Antibody Fv variants against a bacterial toxin

The antibody covers a patch of helices and loops on a bacterial toxin, where charged side chains lie among aliphatic and aromatic ones. All structures and binding outcomes here come from computation, not experiment.

Toxin sequence: MNTLPDTHVREASGCPSPVTIWQTLLTRLLDQHYGLTLNDTPFADERVIEQHIEAGISLCDAVNFLVEKYALVRTDQPGFSACTRSPLINSIDILRARRVTGLMTRDNYRTVNNITLGKHPEAK

Starting Fv: VH: QVQLVQSGAEVKKPGASVKVSCKAFGYTFTRSSMHWVRQAPGQGLEWVGWIYLYRGKTRYAQKFQGRVTMTRDTSISTAYMELSRLRSDDTAVYYCARLVGGLKGPVEDYWGQGTMVTVSS VL: DIQMTQSPSSVSASVGDRVTIACQASQSVVDELNWYQQRPGKAPQLLIYKATNLQSGVPSRFSGSGSGTDFTLTINSLQPEDFATYYCQQDLIFMLTFGGGTKLEIK

Here is the predicted structure of the unmutated complex.
């Protein structure tokens, strides 16, 4: 293929920007697991999302930091004992959110995977 | 009643290591995080790092990356901070702290009593 | 990392005075900015959380304001027990950062 992607924006043709990917997935994850909106958190400000991406923080870690900082309780785990269940999300939760939001297509799979894991060619 | 109790003062020579303990009482240890903050004599507060006690995940201030290790023993509700290759400018009081909440509820603000670590030749 | 710059580094004031302390972040921290008081020989103690919220048990003469990058702690009607060092601290992202501190001395 003769066409080179624009490295300045770090996205494949037809793939949303890194910030848009984070906004989409955070919106889904916060609602699904904690009953929160993006506006309930500092991630309502896209500059905050940019700071996390630039720091190489994974999406899973970013959500789990909120869980730890604010002592969030999961709303999606019916359970027999709350003390035996982790309040954290995991990589399976990330993959499910990607599937539901259309971020696991052939065109975006690799780019989205790298962005959610906090990986860049320079970051390792 | 939440309480954080730290190990006693330490005197070390340059090049040695120190391990400070912080034992927690009165809350669910494993569902929270622990911060470590130090203060050199006459100086300000400096964040050293953070450990999530459930899984032991850590983040360290860049200044300490490679020299600090934070661990915990959940069976005795104790967090640890180990600082290696000590220098005289590591002389400080080291605090553990639980700083949690503030989104939709009150903030927990609990500090250990501090552990003086003195590094002298 | 987000750098926190406090000013002034020290201030002398009389009982009854109004004192203001400024804190500036190198990047927006939205409202994730806390204020601590540290009396000599003691661990720090939270005064203000999320820029403007008074912690339980803190006298109403303390107040916080600001958002984004510029924040202010105000002490109205200074009392003798307010002799301490004051720190701002951000906790927006994983790496907490304290300001350099402002030492408040009572004349």
């Amino acid at each position: 293929m003769n066409t080179l992607p624009d490295t300045h924006v770090r996205e494949a043709s037809g793939c949303p920007s890194p910030v848009t990917i984070w906004q989409t997935l955070l919106t889904r994850l916060l609602d699904q697991h904690y009953g929160l909106t993006l506006n309930d958190t500092p991630f309502a400000d896209e500059r905050v999302i940019e700071q996390h991406i630039e720091a190489g923080i994974s999406l899973c870690d970013a959500v789990n930091f909120l869980v730890e900082k604010y002592a969030l309780v999961r709303t999606d785990q019916p359970g027999f004992s709350a003390c035996t269940r982790s309040p954290l999300i995991n990589s399976i939760d990330i993959l499910r959110a990607r599937r539901v939001t259309g971020l696991m297509t052939r065109d975006n799979y690799r780019t989205v995977n790298n962005i959610t894991l906090g990986k860049h060619p320079e970051a390792k | 009643q939440v309480q954080l109790v730290q190990s006693g003062a330490e005197v070390k020579k340059p090049g040695a290591s120190v391990k400070v303990s912080c034992k927690a009482f009165g809350y669910t240890f494993t569902r929270s995080s622990m911060h470590w903050v130090r203060q050199a004599p006459g100086q300000g507060l400096e964040w050293v790092g953070w450990i999530y006690l459930y899984r032991g995940k850590t983040r360290y201030a860049q200044k300490f990356q490679g020299r600090v290790t934070m661990t915990r023993d959940t069976s005795i509700s104790t967090a640890y901070m180990e600082l290696s290759r000590l220098r005289s400018d590591d002389t400080a009081v080291y605090y553990c702290a639980r700083l949690v909440g503030g989104l939709k509820g009150p903030v927990e603000d609990y500090w250990g009593q501090g552990t003086m670590v003195t590094v002298s030749s | 990392d987000i750098q926190m710059t406090q000013s002034p580094s020290s201030v002398s004031a009389s009982v009854g005075d109004r004192v203001t302390i400024a804190c500036q972040a190198s990047q927006s921290v939205v409202d994730e900015l806390n204020w601590y008081q540290q009396r000599p020989g003691k661990a720090p103690q939270l005064l203000i959380y999320k820029a403007t919220n008074l912690q339980s048990g803190v006298p109403s003469r303390f107040s916080g304001s600001g958002s984004g990058t510029d924040f202010t702690l105000t002490i109205n009607s200074l009392q003798p027990e307010d002799f301490a060092t004051y720190y701002c601290q951000q906790d927006l992202i994983f790496m907490l950062t304290f300001g350099g501190g402002t030492k408040l001395e009572i004349k």

Antibody residues are marked HC (heavy chain) or LC (light chain), and unmarked residues are the toxin's. Numbering is sequential along each chain. Each design is compared with the parent sequence, the best one up to that point.

1. LC F94P, compared with the starting sequence, is predicted to enhance affinity. In CDR-L3, the phenylalanine rests against Phe65, whereas proline contacts both Phe65 and Ile57. LC Leu96 also reaches Phe65 and HC Ser33 meets Glu68, although HC Arg31 loses a hydrogen bond to the Ala82 backbone. The compact ring may seat the loop better on this hydrophobic patch. The mutation is carried forward.

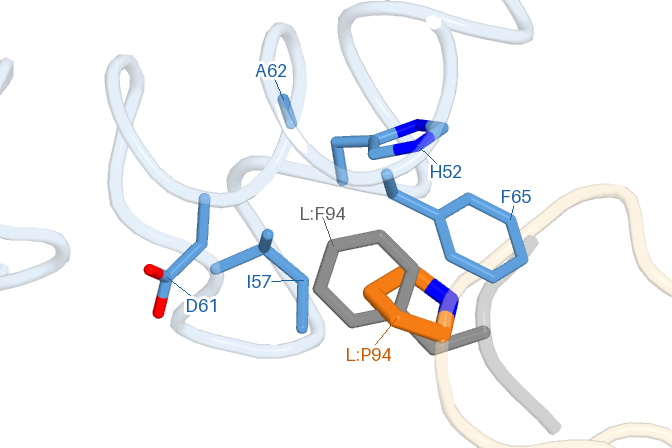
LC F94P near Ile57 and Phe65, with the old side chain gray, the new one orange and toxin residues blue. Each close-up shows one of several predicted models, with close polar atoms joined by dashes; only those that persist from model to model count as bonds in the text.

2. With HC G101I, LC S28N and LC V30R, affinity will probably stay put. In CDR-H3, HC Ile101 keeps the main-chain hydrogen bond to Lys69, while the one to Tyr70 passes to HC Leu103. In CDR-L1, LC Asn28 preserves a backbone bond to Gln51. LC Arg30 packs against Asp45 and Val48, which valine only grazes, and forms a salt bridge with Asp45. The added contacts bring no net benefit, and the parent sequence stands.

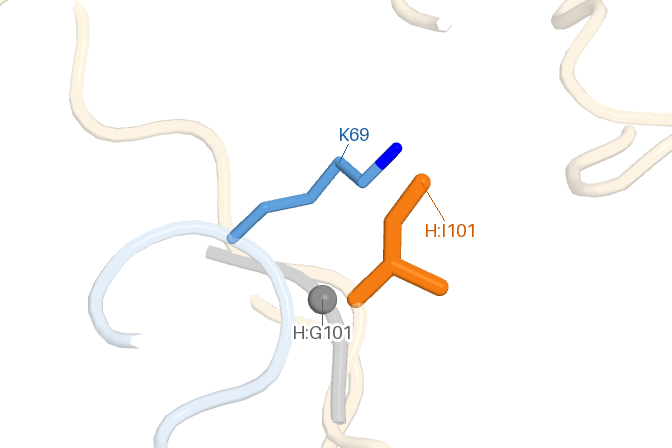
HC G101I beside Lys69.

3. LC L92S versus the parent sequence: far weaker predicted binding. This CDR-L3 leucine lies against Pro42 and Val48, while serine makes only glancing contacts. A small polar group probably leaves that nonpolar surface poorly covered. Leucine stays.

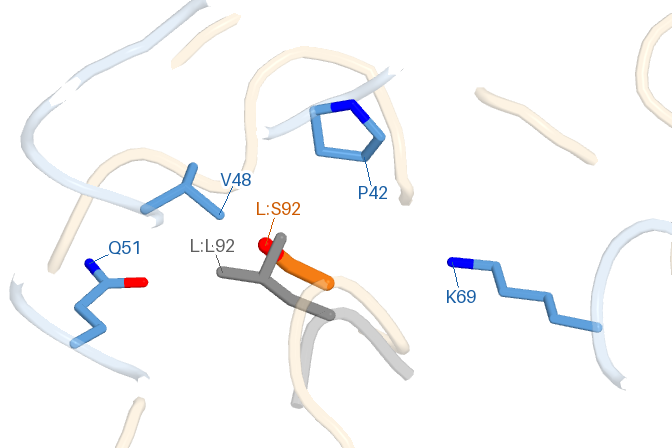
LC L92S with Pro42, Val48, Gln51 and Lys69.

4. The HC G101Y variant, modelled with the toxin, seems no different as a binder. Of glycine's main-chain bonds to Lys69 and Tyr70, only the former remains, and the ring adds no packing. A salt bridge appears between HC Arg98 and Glu68, possibly offsetting the loss. The mutation is not kept.

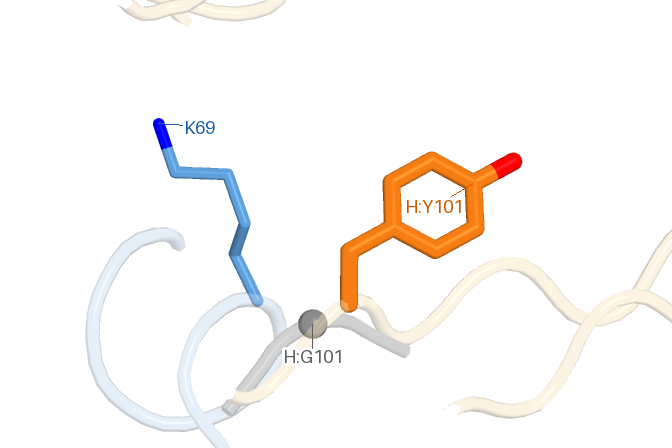
HC G101Y beside Lys69.

5. Following HC G102F, LC E32L and LC L96W, the complex is predicted to be less stable. In CDR-L1, LC Leu32 still touches Pro42 but cannot reproduce glutamate's salt bridge to Lys69 or hydrogen bond to Tyr70. LC Trp96 loses leucine's contact with Phe65, and HC Phe102, like glycine, only skims the toxin. Some contacts form elsewhere, but the HC Arg59 salt bridge to Asp61 is among further losses. The missing polar bonds are a plausible cause, though no mutation is isolated. All three are dropped.

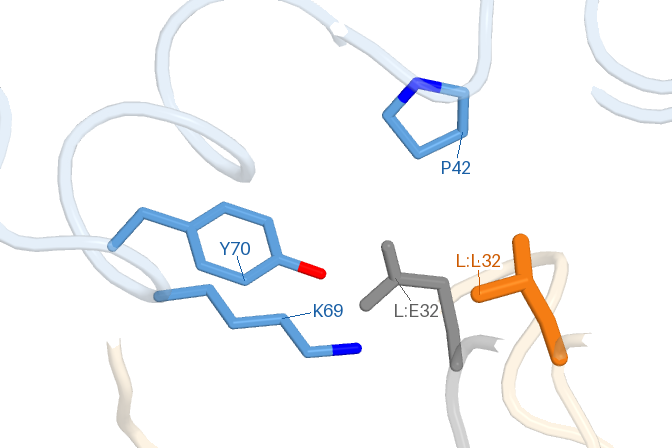
LC E32L with Pro42, Lys69 and Tyr70.

6. Scoring of HC G101K places its predicted affinity above that of the parent sequence. Lysine retains the main-chain bond to Lys69 but not to Tyr70, and HC Arg31 gains a hydrogen bond to the Leu72 backbone. Isoleucine and tyrosine make the same Lys69 bond, so the local contacts do not explain the gain. The mutation joins the parent sequence.

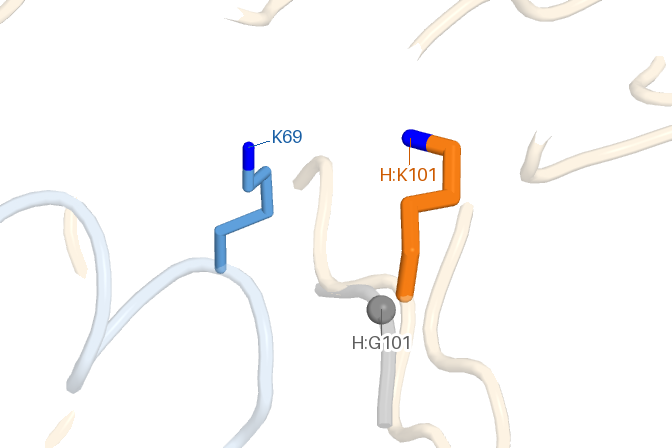
HC G101K beside Lys69.

7. HC Y52S, HC V100G and LC D31S together are predicted to preserve affinity. In CDR-H2, HC Ser52 gives up tyrosine's packing against Glu68 and Leu88, and in CDR-H3, HC Gly100 gives up valine's contact with Ala71. LC position 31 has no lasting contact in either form. The lost packing appears dispensable in this combination, and the parent sequence is unchanged.

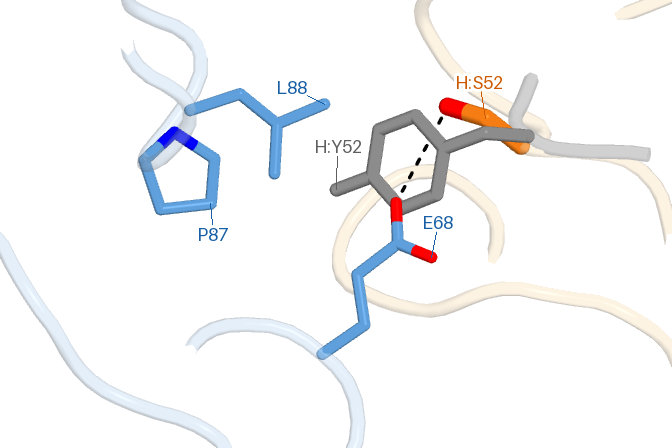
HC Y52S with Glu68, Pro87 and Leu88.

8. With HC S33K, affinity will probably decrease. The CDR-H1 serine hydrogen-bonds to Glu68, whereas lysine lies against that residue and bonds through its backbone, forming no salt bridge despite the opposite charge. The HC Arg31 bond to Leu72 and the LC Asp91 salt bridge to Lys69 both disappear, suggesting that the long side chain disturbs the wider interface. Serine is retained.

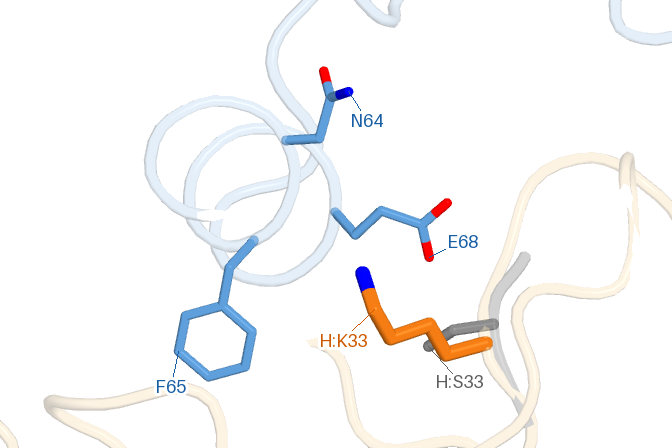
HC S33K with Asn64, Phe65 and Glu68.

9. HC K101L, LC E32M and LC L96W versus the parent sequence: far weaker computed binding. HC Leu101 keeps the main-chain bond and adds packing against Lys69 and Tyr70. LC Met32 touches Pro42 and Lys69 but lacks glutamate's salt bridge and hydrogen bond, and LC Trp96 again loses Phe65. Nonpolar contact seems a poor substitute for charge pairing at Lys69, although any of the mutations may contribute. None is kept.

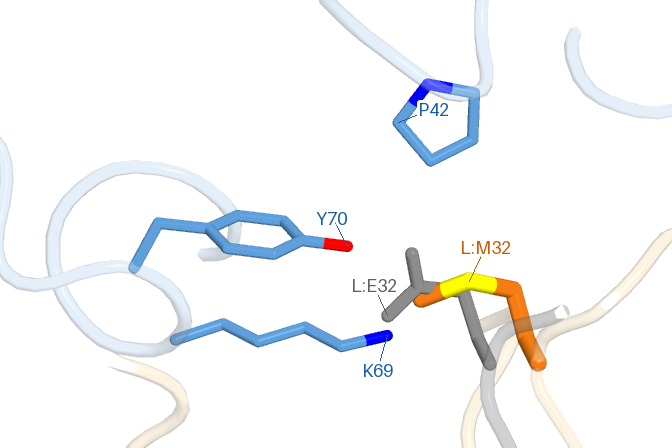
LC E32M with Pro42, Lys69 and Tyr70.

10. Following HC Y52S, HC R55D and HC V107A, the modelled complex is more stable. HC Ser52 trades tyrosine's packing for a hydrogen bond to Glu68, while HC Ser33 loses its own bond there and HC Arg31 releases Leu72. HC Asp55 brushes Leu88, where arginine has no stable contact, and neighbouring HC Tyr54 gains Pro87. HC position 107 stays off the interface. Because HC Y52S brings no gain in design 7, its accompanying mutations probably matter, perhaps by changing how CDR-H2 settles. All three are carried forward.

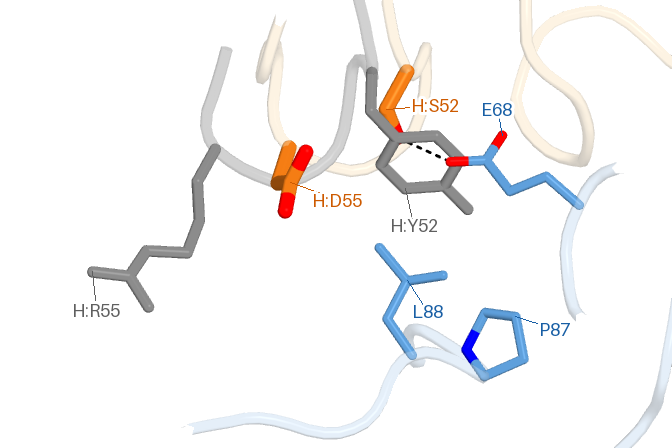
HC Y52S and HC R55D with Glu68, Pro87 and Leu88.

11. Scoring of LC L92F puts its expected affinity below that of the parent sequence. Phenylalanine keeps Val48 but exchanges Pro42 for Gln51 and His52. On either side, LC Asp91 loses its salt bridge to Lys69 and LC Ile93 its contact with His52. The ring seems too bulky to fit without displacing its neighbours, and leucine remains.

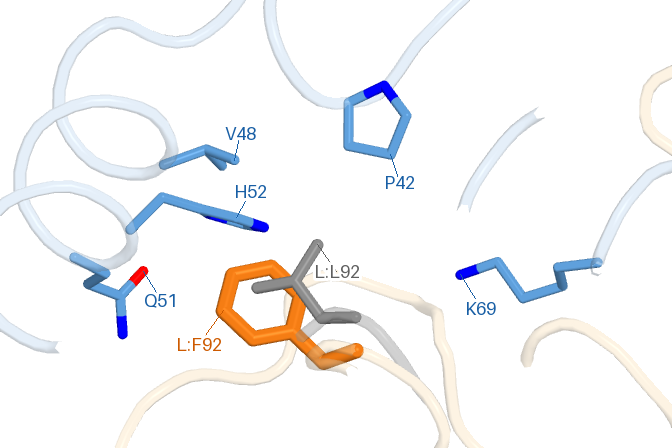
LC L92F with Pro42, Val48, Gln51 and His52.

12. HC S32V, HC L103I and LC L92I, compared with the parent sequence, are predicted to leave affinity about the same. Each isoleucine reproduces leucine's contacts, HC Ile103 with Leu36 and Tyr70, and LC Ile92 with Pro42 and Val48. HC position 32 only grazes Glu68 before and after. Both leucine sites appear to tolerate an aliphatic group of equal size. The mutations are not adopted.

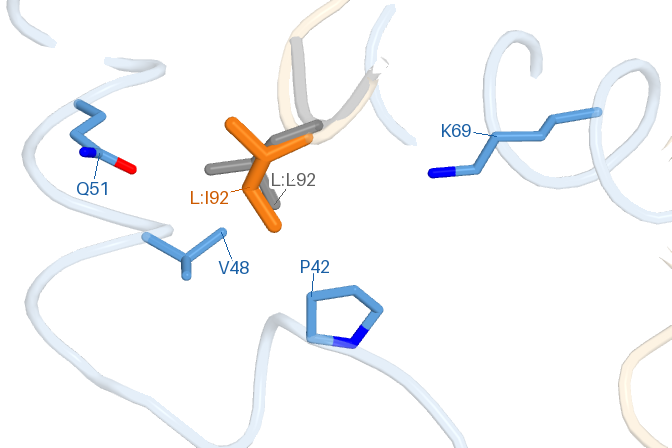
LC L92I with Pro42, Val48, Gln51 and Lys69.

13. With HC R59K, HC L103T and LC E32D, affinity is expected to fall. HC Lys59 keeps arginine's charge but not its salt bridge to Asp61, and HC Thr103 holds Tyr70 but loses Leu36. LC Asp32 preserves the bonds to Lys69 and Tyr70 while losing Pro42. Each replacement is shorter, so lost reach is a likely explanation, though their effects cannot be separated. The parent sequence stands.

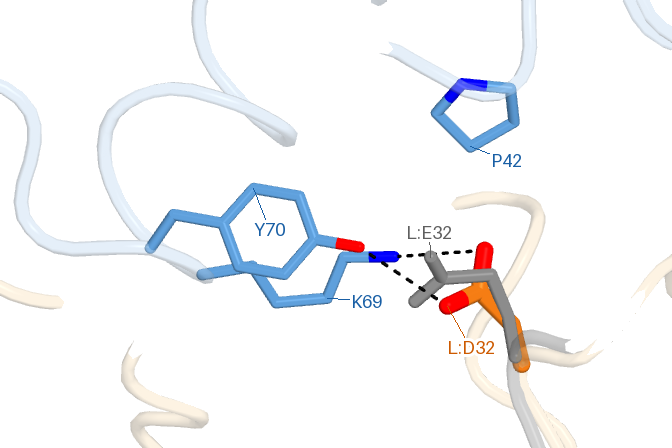
LC E32D with Pro42, Lys69 and Tyr70.

14. The HC R31Q variant, modelled in the complex, seems to bind about as well as the parent sequence. In this background the CDR-H1 arginine has no persistent toxin contact, and glutamine makes none either. The mutation is not kept.

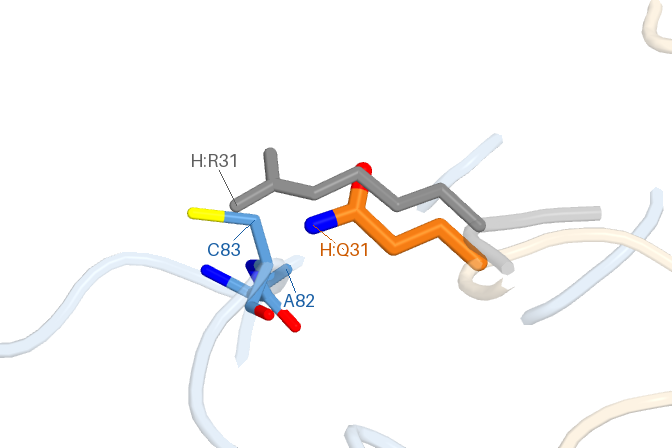
HC R31Q with Ala82 and Cys83.

Design 10 is the best overall, with a confidently modelled interface and far stronger predicted binding than the starting Fv. It carries LC F94P and HC Y52S, R55D, G101K and V107A.

Final Fv: VH: QVQLVQSGAEVKKPGASVKVSCKAFGYTFTRSSMHWVRQAPGQGLEWVGWISLYDGKTRYAQKFQGRVTMTRDTSISTAYMELSRLRSDDTAVYYCARLVKGLKGPAEDYWGQGTMVTVSS VL: DIQMTQSPSSVSASVGDRVTIACQASQSVVDELNWYQQRPGKAPQLLIYKATNLQSGVPSRFSGSGSGTDFTLTINSLQPEDFATYYCQQDLIPMLTFGGGTKLEIK

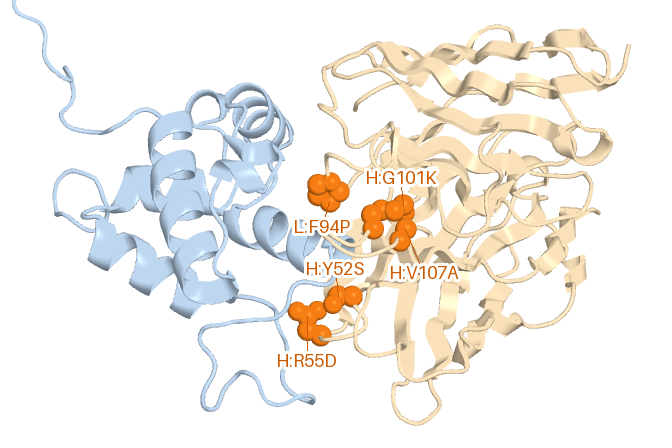
The final complex, with the toxin pale blue, the antibody pale orange and side chains that differ from the start as orange spheres.

The predictions favor a binder that surrounds Lys69 with the acidic LC Glu32 and LC Asp91, and meets Asp61 with the basic HC Lys57 and HC Arg59. HC position 101 bonds to Lys69 through its main chain, and lysine fares best of the residues tried there. At Glu68, the favored arrangement has small polar residues at HC positions 33 and 52 beside the aromatic HC Trp50 and HC Tyr54.

On the nonpolar surfaces, the predictions favor moderate size: leucine or isoleucine at LC position 92 for Pro42 and Val48, the same at HC position 103 for Leu36 and Tyr70, and LC Pro94 with LC Leu96 over Phe65. They disfavor serine or phenylalanine at LC position 92 and lysine at HC position 33. Less certainly, since the evidence comes from combined mutations, they also disfavor a nonpolar residue at LC position 32, tryptophan at LC position 96, and shorter side chains at HC positions 59 and 103.